# A minibinder for an Acetobacterium zinc finger CHC2-type domain-containing protein

Target sequence: MIDPFDHIRQTLDIEEVARRYGLEVNRHHKALCLFHDDHHESMSFKNNRFKCFACGAGGSAIDLVAKLFDLEPLEVVNKLNADFGLGLDLKGEYRPDTAKIQEMERQRQLQKAFDDWCDRTYSDHAQLARFYWKNILKYKPVSEMDELHPRYVKAIHQWETVNYLLDTLLKGTHEEKIELYKNLNSLEVWAS

Starting binder sequence: SALYELAQYLEEALDASPEEREKIIAEIKKMFSKMTPEEVKNLIAMAKVYYPAEDELYKALVS

This is the structural model for those sequences.
Amino acid sequence: MIDPFDHIRQTLDIEEVARRYGLEVNRHHKALCLFHDDHHESMSFKNNRFKCFACGAGGSAIDLVAKLFDLEPLEVVNKLNADFGLGLDLKGEYRPDTAKIQEMERQRQLQKAFDDWCDRTYSDHAQLARFYWKNILKYKPVSEMDELHPRYVKAIHQWETVNYLLDTLLKGTHEEKIELYKNLNSLEVWAS
Amino acid sequence: SALYELAQYLEEALDASPEEREKIIAEIKKMFSKMTPEEVKNLIAMAKVYYPAEDELYKALVS
Repeated sequence: MIDPFDHIRQTLDIEEVARRYGLEVNRHHKALCLFHDDHHESMSFKNNRFKCFACGAGGSAIDLVAKLFDLEPLEVVNKLNADFGLGLDLKGEYRPDTAKIQEMERQRQLQKAFDDWCDRTYSDHAQLARFYWKNILKYKPVSEMDELHPRYVKAIHQWETVNYLLDTLLKGTHEEKIELYKNLNSLEVWAS
Repeated sequence: SALYELAQYLEEALDASPEEREKIIAEIKKMFSKMTPEEVKNLIAMAKVYYPAEDELYKALVS
């Protein structure tokens, strides 16, 4: 009888497992760690194991999935057997908590969608920051005694607004980014 | 990006003659025709962050 734990450790590619469950493994065999607030690809994959050098999480594909889904090792074996079609005869009557697993997957998908929104919003507004800086220079008063051009005053406010937005997306906490998202979507409601 | 392009048009429209303004509106509508209604709605909402006083222009764009 094959030990299903050893079978999985020997036959499943941990990077393929990671990608199946939503990790973006880059060409250098690294990913953002999902087990702490990671701003760099601190999780490394080598010798069919993972290791996060920032938080210390590590192990086999079984350990990865156990931590991703908060599952006991046998529950993980059953999940991998089902999801990857391994054909293992586990003889156990394990039934994973499908609602818990589905909720964890939903939360991960929401986090990815939010991160994608943050990236797109940053990219869209980065060009705008440069545009308003150029407008500041264009309408800058020639003399300190001159009346300020309305477009100069406006460009300063526009530049301050876009930089606040960029700073929030680059340096802000998760809560600050969520608040920014809500504020922008509140304006969308008003626009309709 | 579409937001940057729209902002350029809106900035140009601030100093535009009535004739130039109509040409700018036409160009913006051309840009919108390549987008879904949802994308246009979202784009206008973002533009209002930076150009909140252009009610008549936004009205013309969605008419």

The structures and binding effects described here, however plausible, were computed rather than measured.

## Where binder helices 3 and 1 meet the target

Round 1 made the swap Y50->Q in helix 3 of the starting binder, the first incumbent, and predicted binding was much weaker. Y50 had rested against target residues H125, L128, Y132, Q158, T161 and V162, with a hydrogen bond involving the backbone to Q158. With glutamine, the binder could not be placed reliably on the target. A slim, polar side chain probably could not replace a broad ring in this partly hydrophobic site. The swap was dropped.

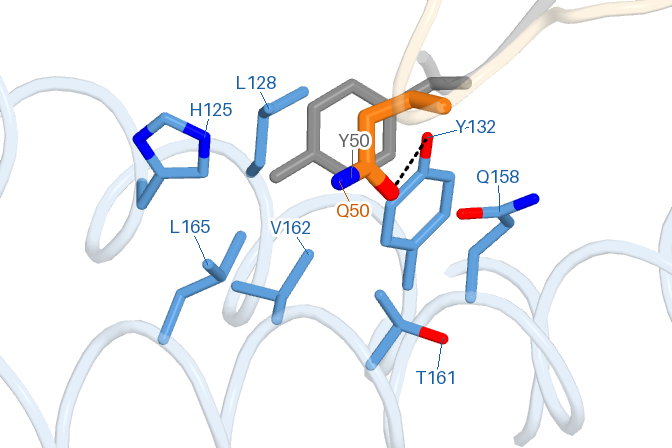
Y50->Q near target H125, L128, Y132, Q158, T161 and V162, with the old side chain in gray, the new one in orange and target residues in blue. Only one of the repeated predictions is pictured each time, with dashes for its possible hydrogen bonds; the discussion ignores those that don't recur across predictions.

In round 2, the K41->R variant was predicted to bind about as tightly as the incumbent. The lysine, in binder helix 3, had only grazed target E188, and arginine made no lasting contact. Exchanging one positive side chain for another at the rim appeared to matter little, and K41 stayed.

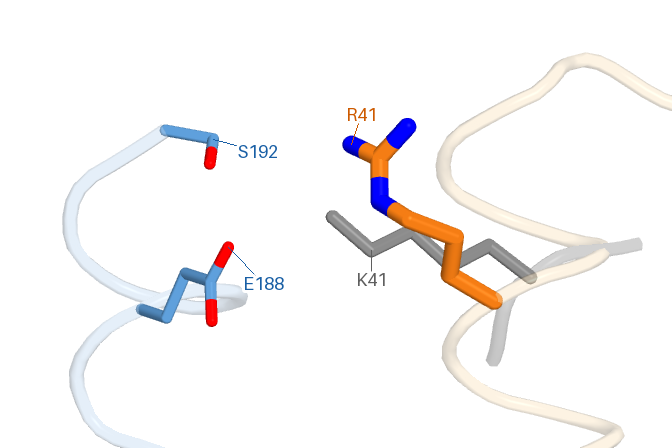
K41->R with target E188 and S192.

Round 3 tried L3->Y in binder helix 1, and affinity was expected to fall sharply. The leucine had nestled against target H125 and L128, whereas the tyrosine variant had no dependable binding position. The larger, more rigid side chain may have crowded a spot that suited a medium-sized hydrophobic residue. L3 was retained.

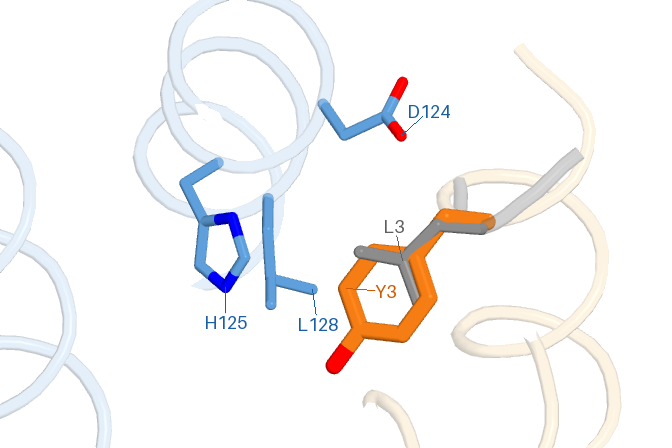
L3->Y with target D124, H125 and L128.

Swapped into helix 1 of the incumbent in round 4, E11->Y impaired predicted binding. The glutamate had touched target F131 and R151, forming a salt bridge and a backbone hydrogen bond with the arginine. Tyrosine still touched both, hydrogen-bonded to the R151 backbone, and also reached target Y132, N135, K154 and A155, but it could not form the salt bridge.

Neighboring contacts shifted too. Binder Y4 and A7 settled against target L128, and binder E12 gained a backbone hydrogen bond with target R151. Meanwhile, binder L3, L14 and Y50 lost their packing with target H125, R151 and L128, respectively. The wider reach apparently did not repay the lost charge pair and disturbed packing, so E11 remained.

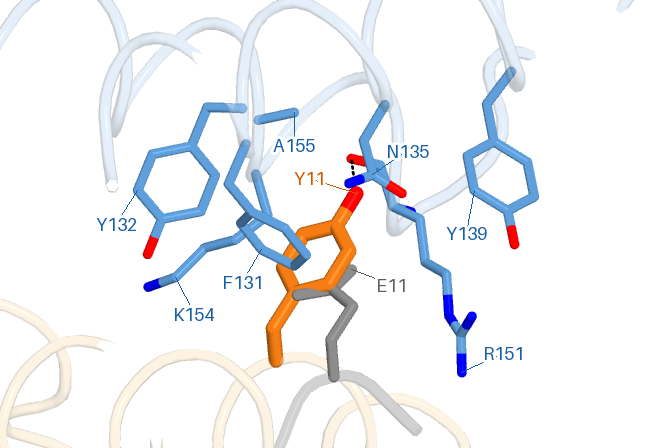
E11->Y with target F131, Y132, N135, R151, K154 and A155.

## Along binder helix 3

For N42->H in round 5, the prediction was no appreciable difference. The asparagine had no stable partner on the target, while histidine touched and hydrogen-bonded to target E188. Binder M46 also gained contact with target L184, but binder E11 lost its backbone hydrogen bond with target R151. The gains and the loss may have canceled, or a bond at the rim may have been worth little, since water competes for exposed polar groups. The swap was not kept.

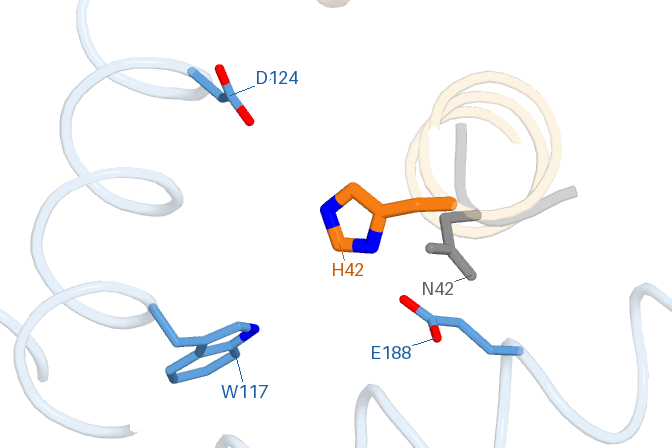
N42->H with target W117, D124 and E188.

Round 6 compared N42->Q with the incumbent, and the computed effect on binding was essentially flat. Glutamine lengthened the side chain by one carbon but, like asparagine, found no regular partner on the target. Both swaps at this position suggested that it contributed little, and N42 stayed.

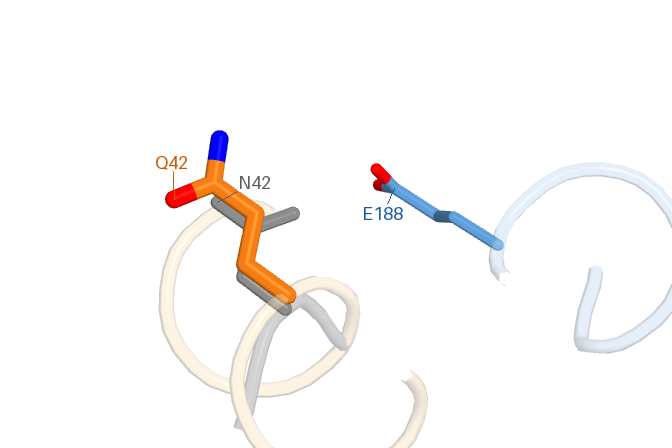
N42->Q with target E188.

Predicted binding after K48->W, in round 7, was far weaker. Neither side chain made sustained contact with the target, and the only change noted elsewhere was a new salt bridge between binder K41 and target E188. The contacts did not explain the loss. A bulky hydrophobic ring might have unsettled the binder itself, but that was conjecture. The swap was discarded.

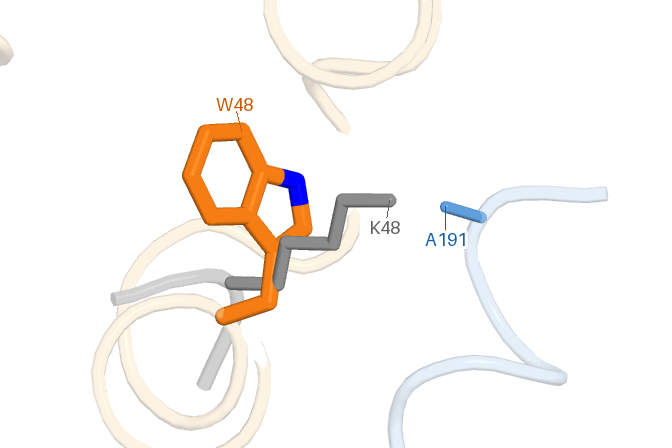
K48->W with target A191.

## Binder helix 1, helix 4 and the loop after helix 3

The A7->V variant of round 8 was predicted to bind more tightly than the incumbent. The alanine in binder helix 1 had only brushed target L128, F131 and Y132, whereas valine sat against L128 and F131. Its two extra carbons probably filled spare room beside these hydrophobic side chains, burying more nonpolar surface. This variant became the incumbent, and subsequent rounds carried V7.

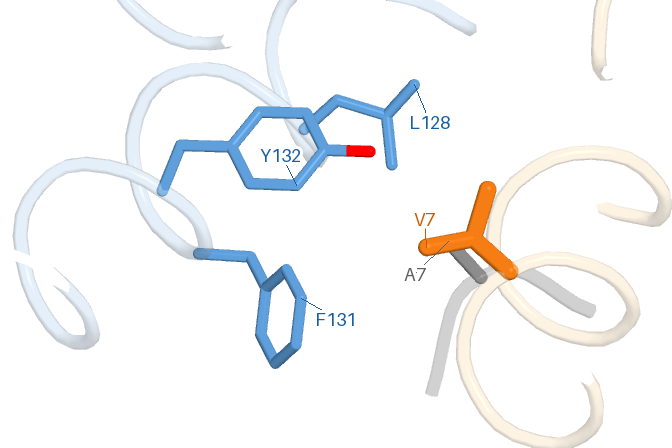
A7->V with target L128, F131 and Y132.

With V62->L in round 9, affinity was expected to stay roughly where it was. This position in binder helix 4 lay away from the target with either side chain. A backbone hydrogen bond between binder S1 and target Q127 disappeared, evidently at little cost. V62 was left in place.

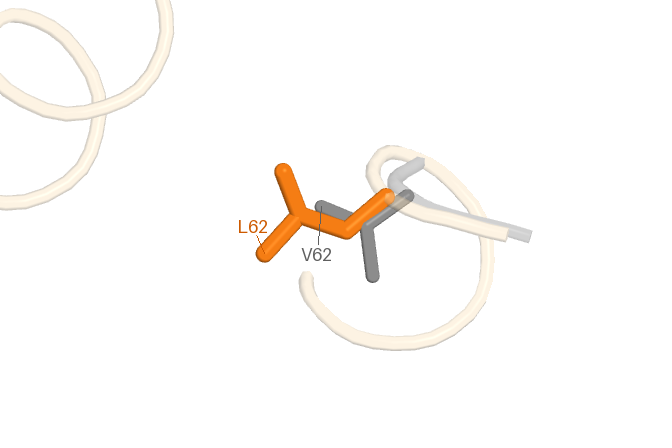
V62->L, with no target residue close enough to be drawn.

Introduced into binder helix 1 in round 10, Y4->H severely impaired modelled binding. The tyrosine had lain against target Q127 and F131, but histidine merely skimmed Q127 and L128. Its smaller, more polar ring was probably a poor partner for the hydrophobic face of F131. The incumbent kept Y4.

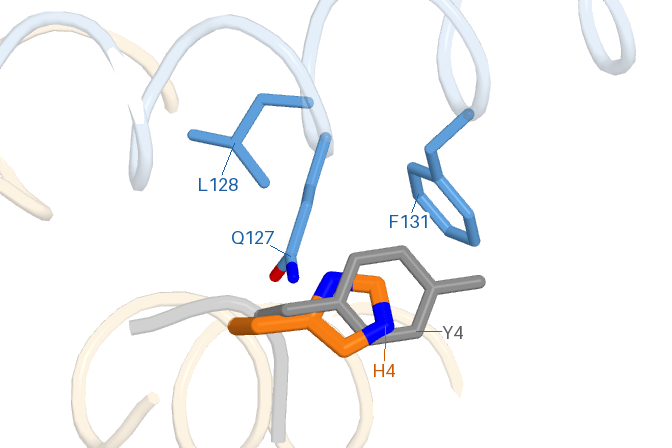
Y4->H with target Q127, L128 and F131.

For Y51->F in round 11, the prediction was much worse binding. Y51, in the binder loop after helix 3, had both touched and hydrogen-bonded to target Y132. Phenylalanine, which lacks the hydroxyl, made only glancing contact with target Y132, K154 and Q158. Binder E11 gained a hydrogen bond to target N135, while binder S1 lost its backbone bond with target Q127. The hydroxyl probably helped hold the ring in place as well as supplying a bond, and the swap was rejected.

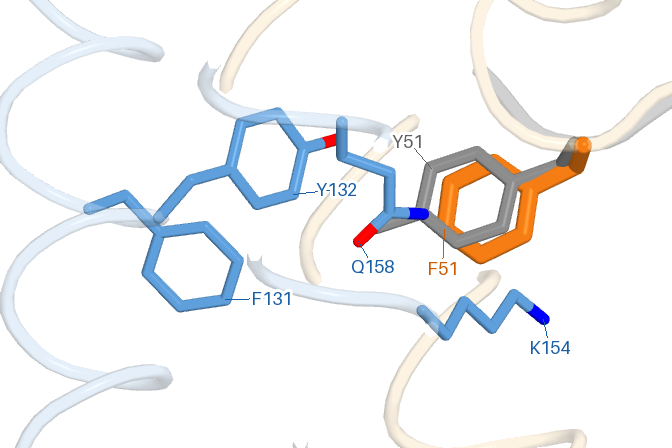
Y51->F with target F131, Y132, K154 and Q158.

## Binder helices 3 and 1 in the V7 design

Round 12 repeated K41->R, now with V7 present, and computed binding was again about level with the incumbent. Here the lysine had no persistent target contact, and arginine only brushed target W190. Binder A45 gained contact with target L187, and the backbone bond between binder S1 and target Q127 was lost. These peripheral shifts seemed to add up to little, so K41 remained.

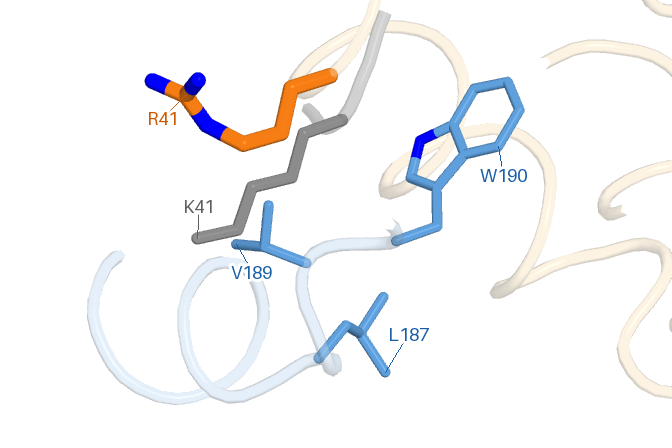
K41->R with target L187, V189 and W190.

After Y50->E in round 13, predicted binding was greatly weakened. In this incumbent, Y50 held the contacts seen in round 1 and also hydrogen-bonded to target H125. Glutamate, like glutamine, left the binder's placement uncertain. Because the neutral replacement had also fared badly, loss of the ring was a likelier shared cause than charge. Y50 was retained.

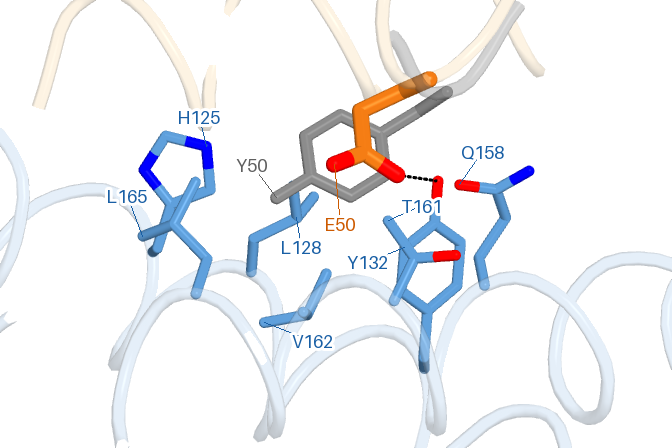
Y50->E with target H125, L128, Y132, Q158, T161 and V162.

In round 14, the Y4->R variant was predicted to bind far less tightly than the incumbent. Arginine still reached target Q127 and F131, as tyrosine had, but binder Y51 lost its packing against target Y132. Touching the same residues was evidently not enough. Together with the histidine result, this suggested that the site preferred a large, uncharged aromatic ring. The swap was dropped.

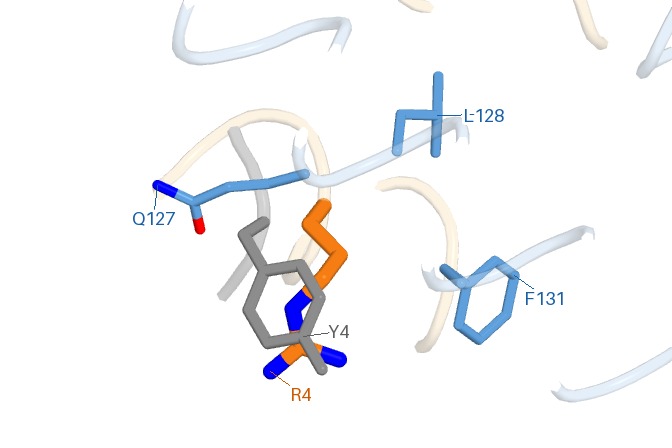
Y4->R with target Q127, L128 and F131.

With M46->N in round 15, affinity was expected to increase. The methionine in binder helix 3 had made only slight contact with target T121 and H125. Asparagine hydrogen-bonded to target H125 and sat against both H125 and L184. A short amide, able to donate or accept a hydrogen bond, probably suited the histidine better than a long, flexible nonpolar chain. This variant became the incumbent.

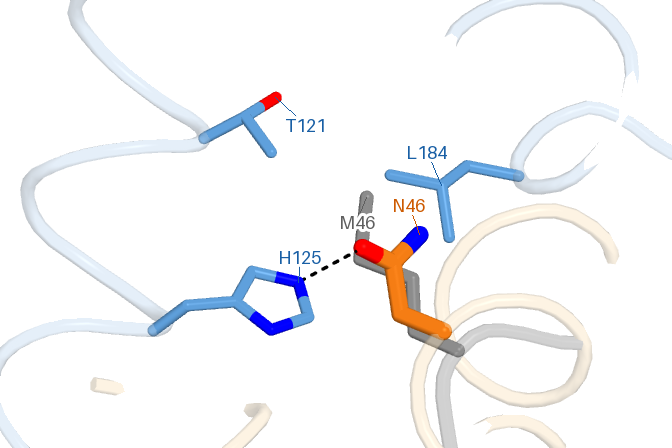
M46->N with target T121, H125 and L184.

## The resulting design

The best design combined A7->V and M46->N. It was predicted to bind better than the starting binder, and its interface was modelled with confidence.

Final binder sequence: SALYELVQYLEEALDASPEEREKIIAEIKKMFSKMTPEEVKNLIANAKVYYPAEDELYKALVS

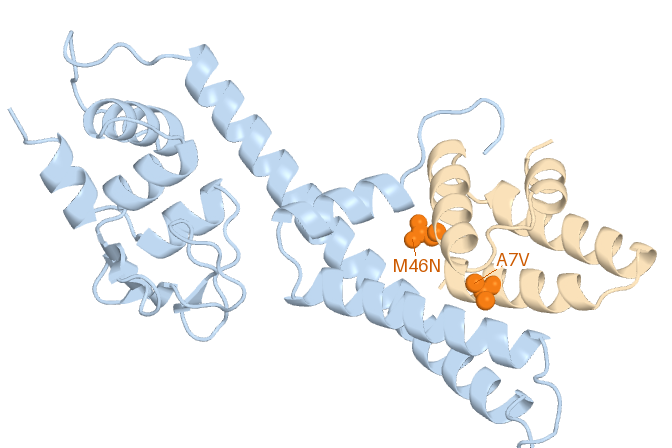
The whole final complex, with the target in pale blue, the binder in pale orange and the side chains that differ from the start as orange spheres.

## What this target wants from a binder

The predictions favored hydrophobic and aromatic side chains against the target helix bearing H125, L128, F131 and Y132. On the binder, that meant leucine at position 3, valine at 7 and tyrosine at 4, 50 and 51. Y50 appeared to need its ring, and Y51 its hydroxyl as well.

Around that core, the predictions favored well-matched polar groups: binder N46 beside target H125, and binder E11 paired with target R151. Binder D15 also formed a salt bridge with R151, although it was never varied. The swaps tried at binder positions 41, 42 and 62 made little computed difference.

The changes to avoid, by these predictions, were a bulky ring at binder position 3, histidine or arginine at 4, tyrosine at 11, glutamine or glutamate at 50, phenylalanine at 51 and, for unclear reasons, tryptophan at 48. Both predicted gains came where a side chain had only grazed the target and its replacement fitted the neighboring size or chemistry more closely.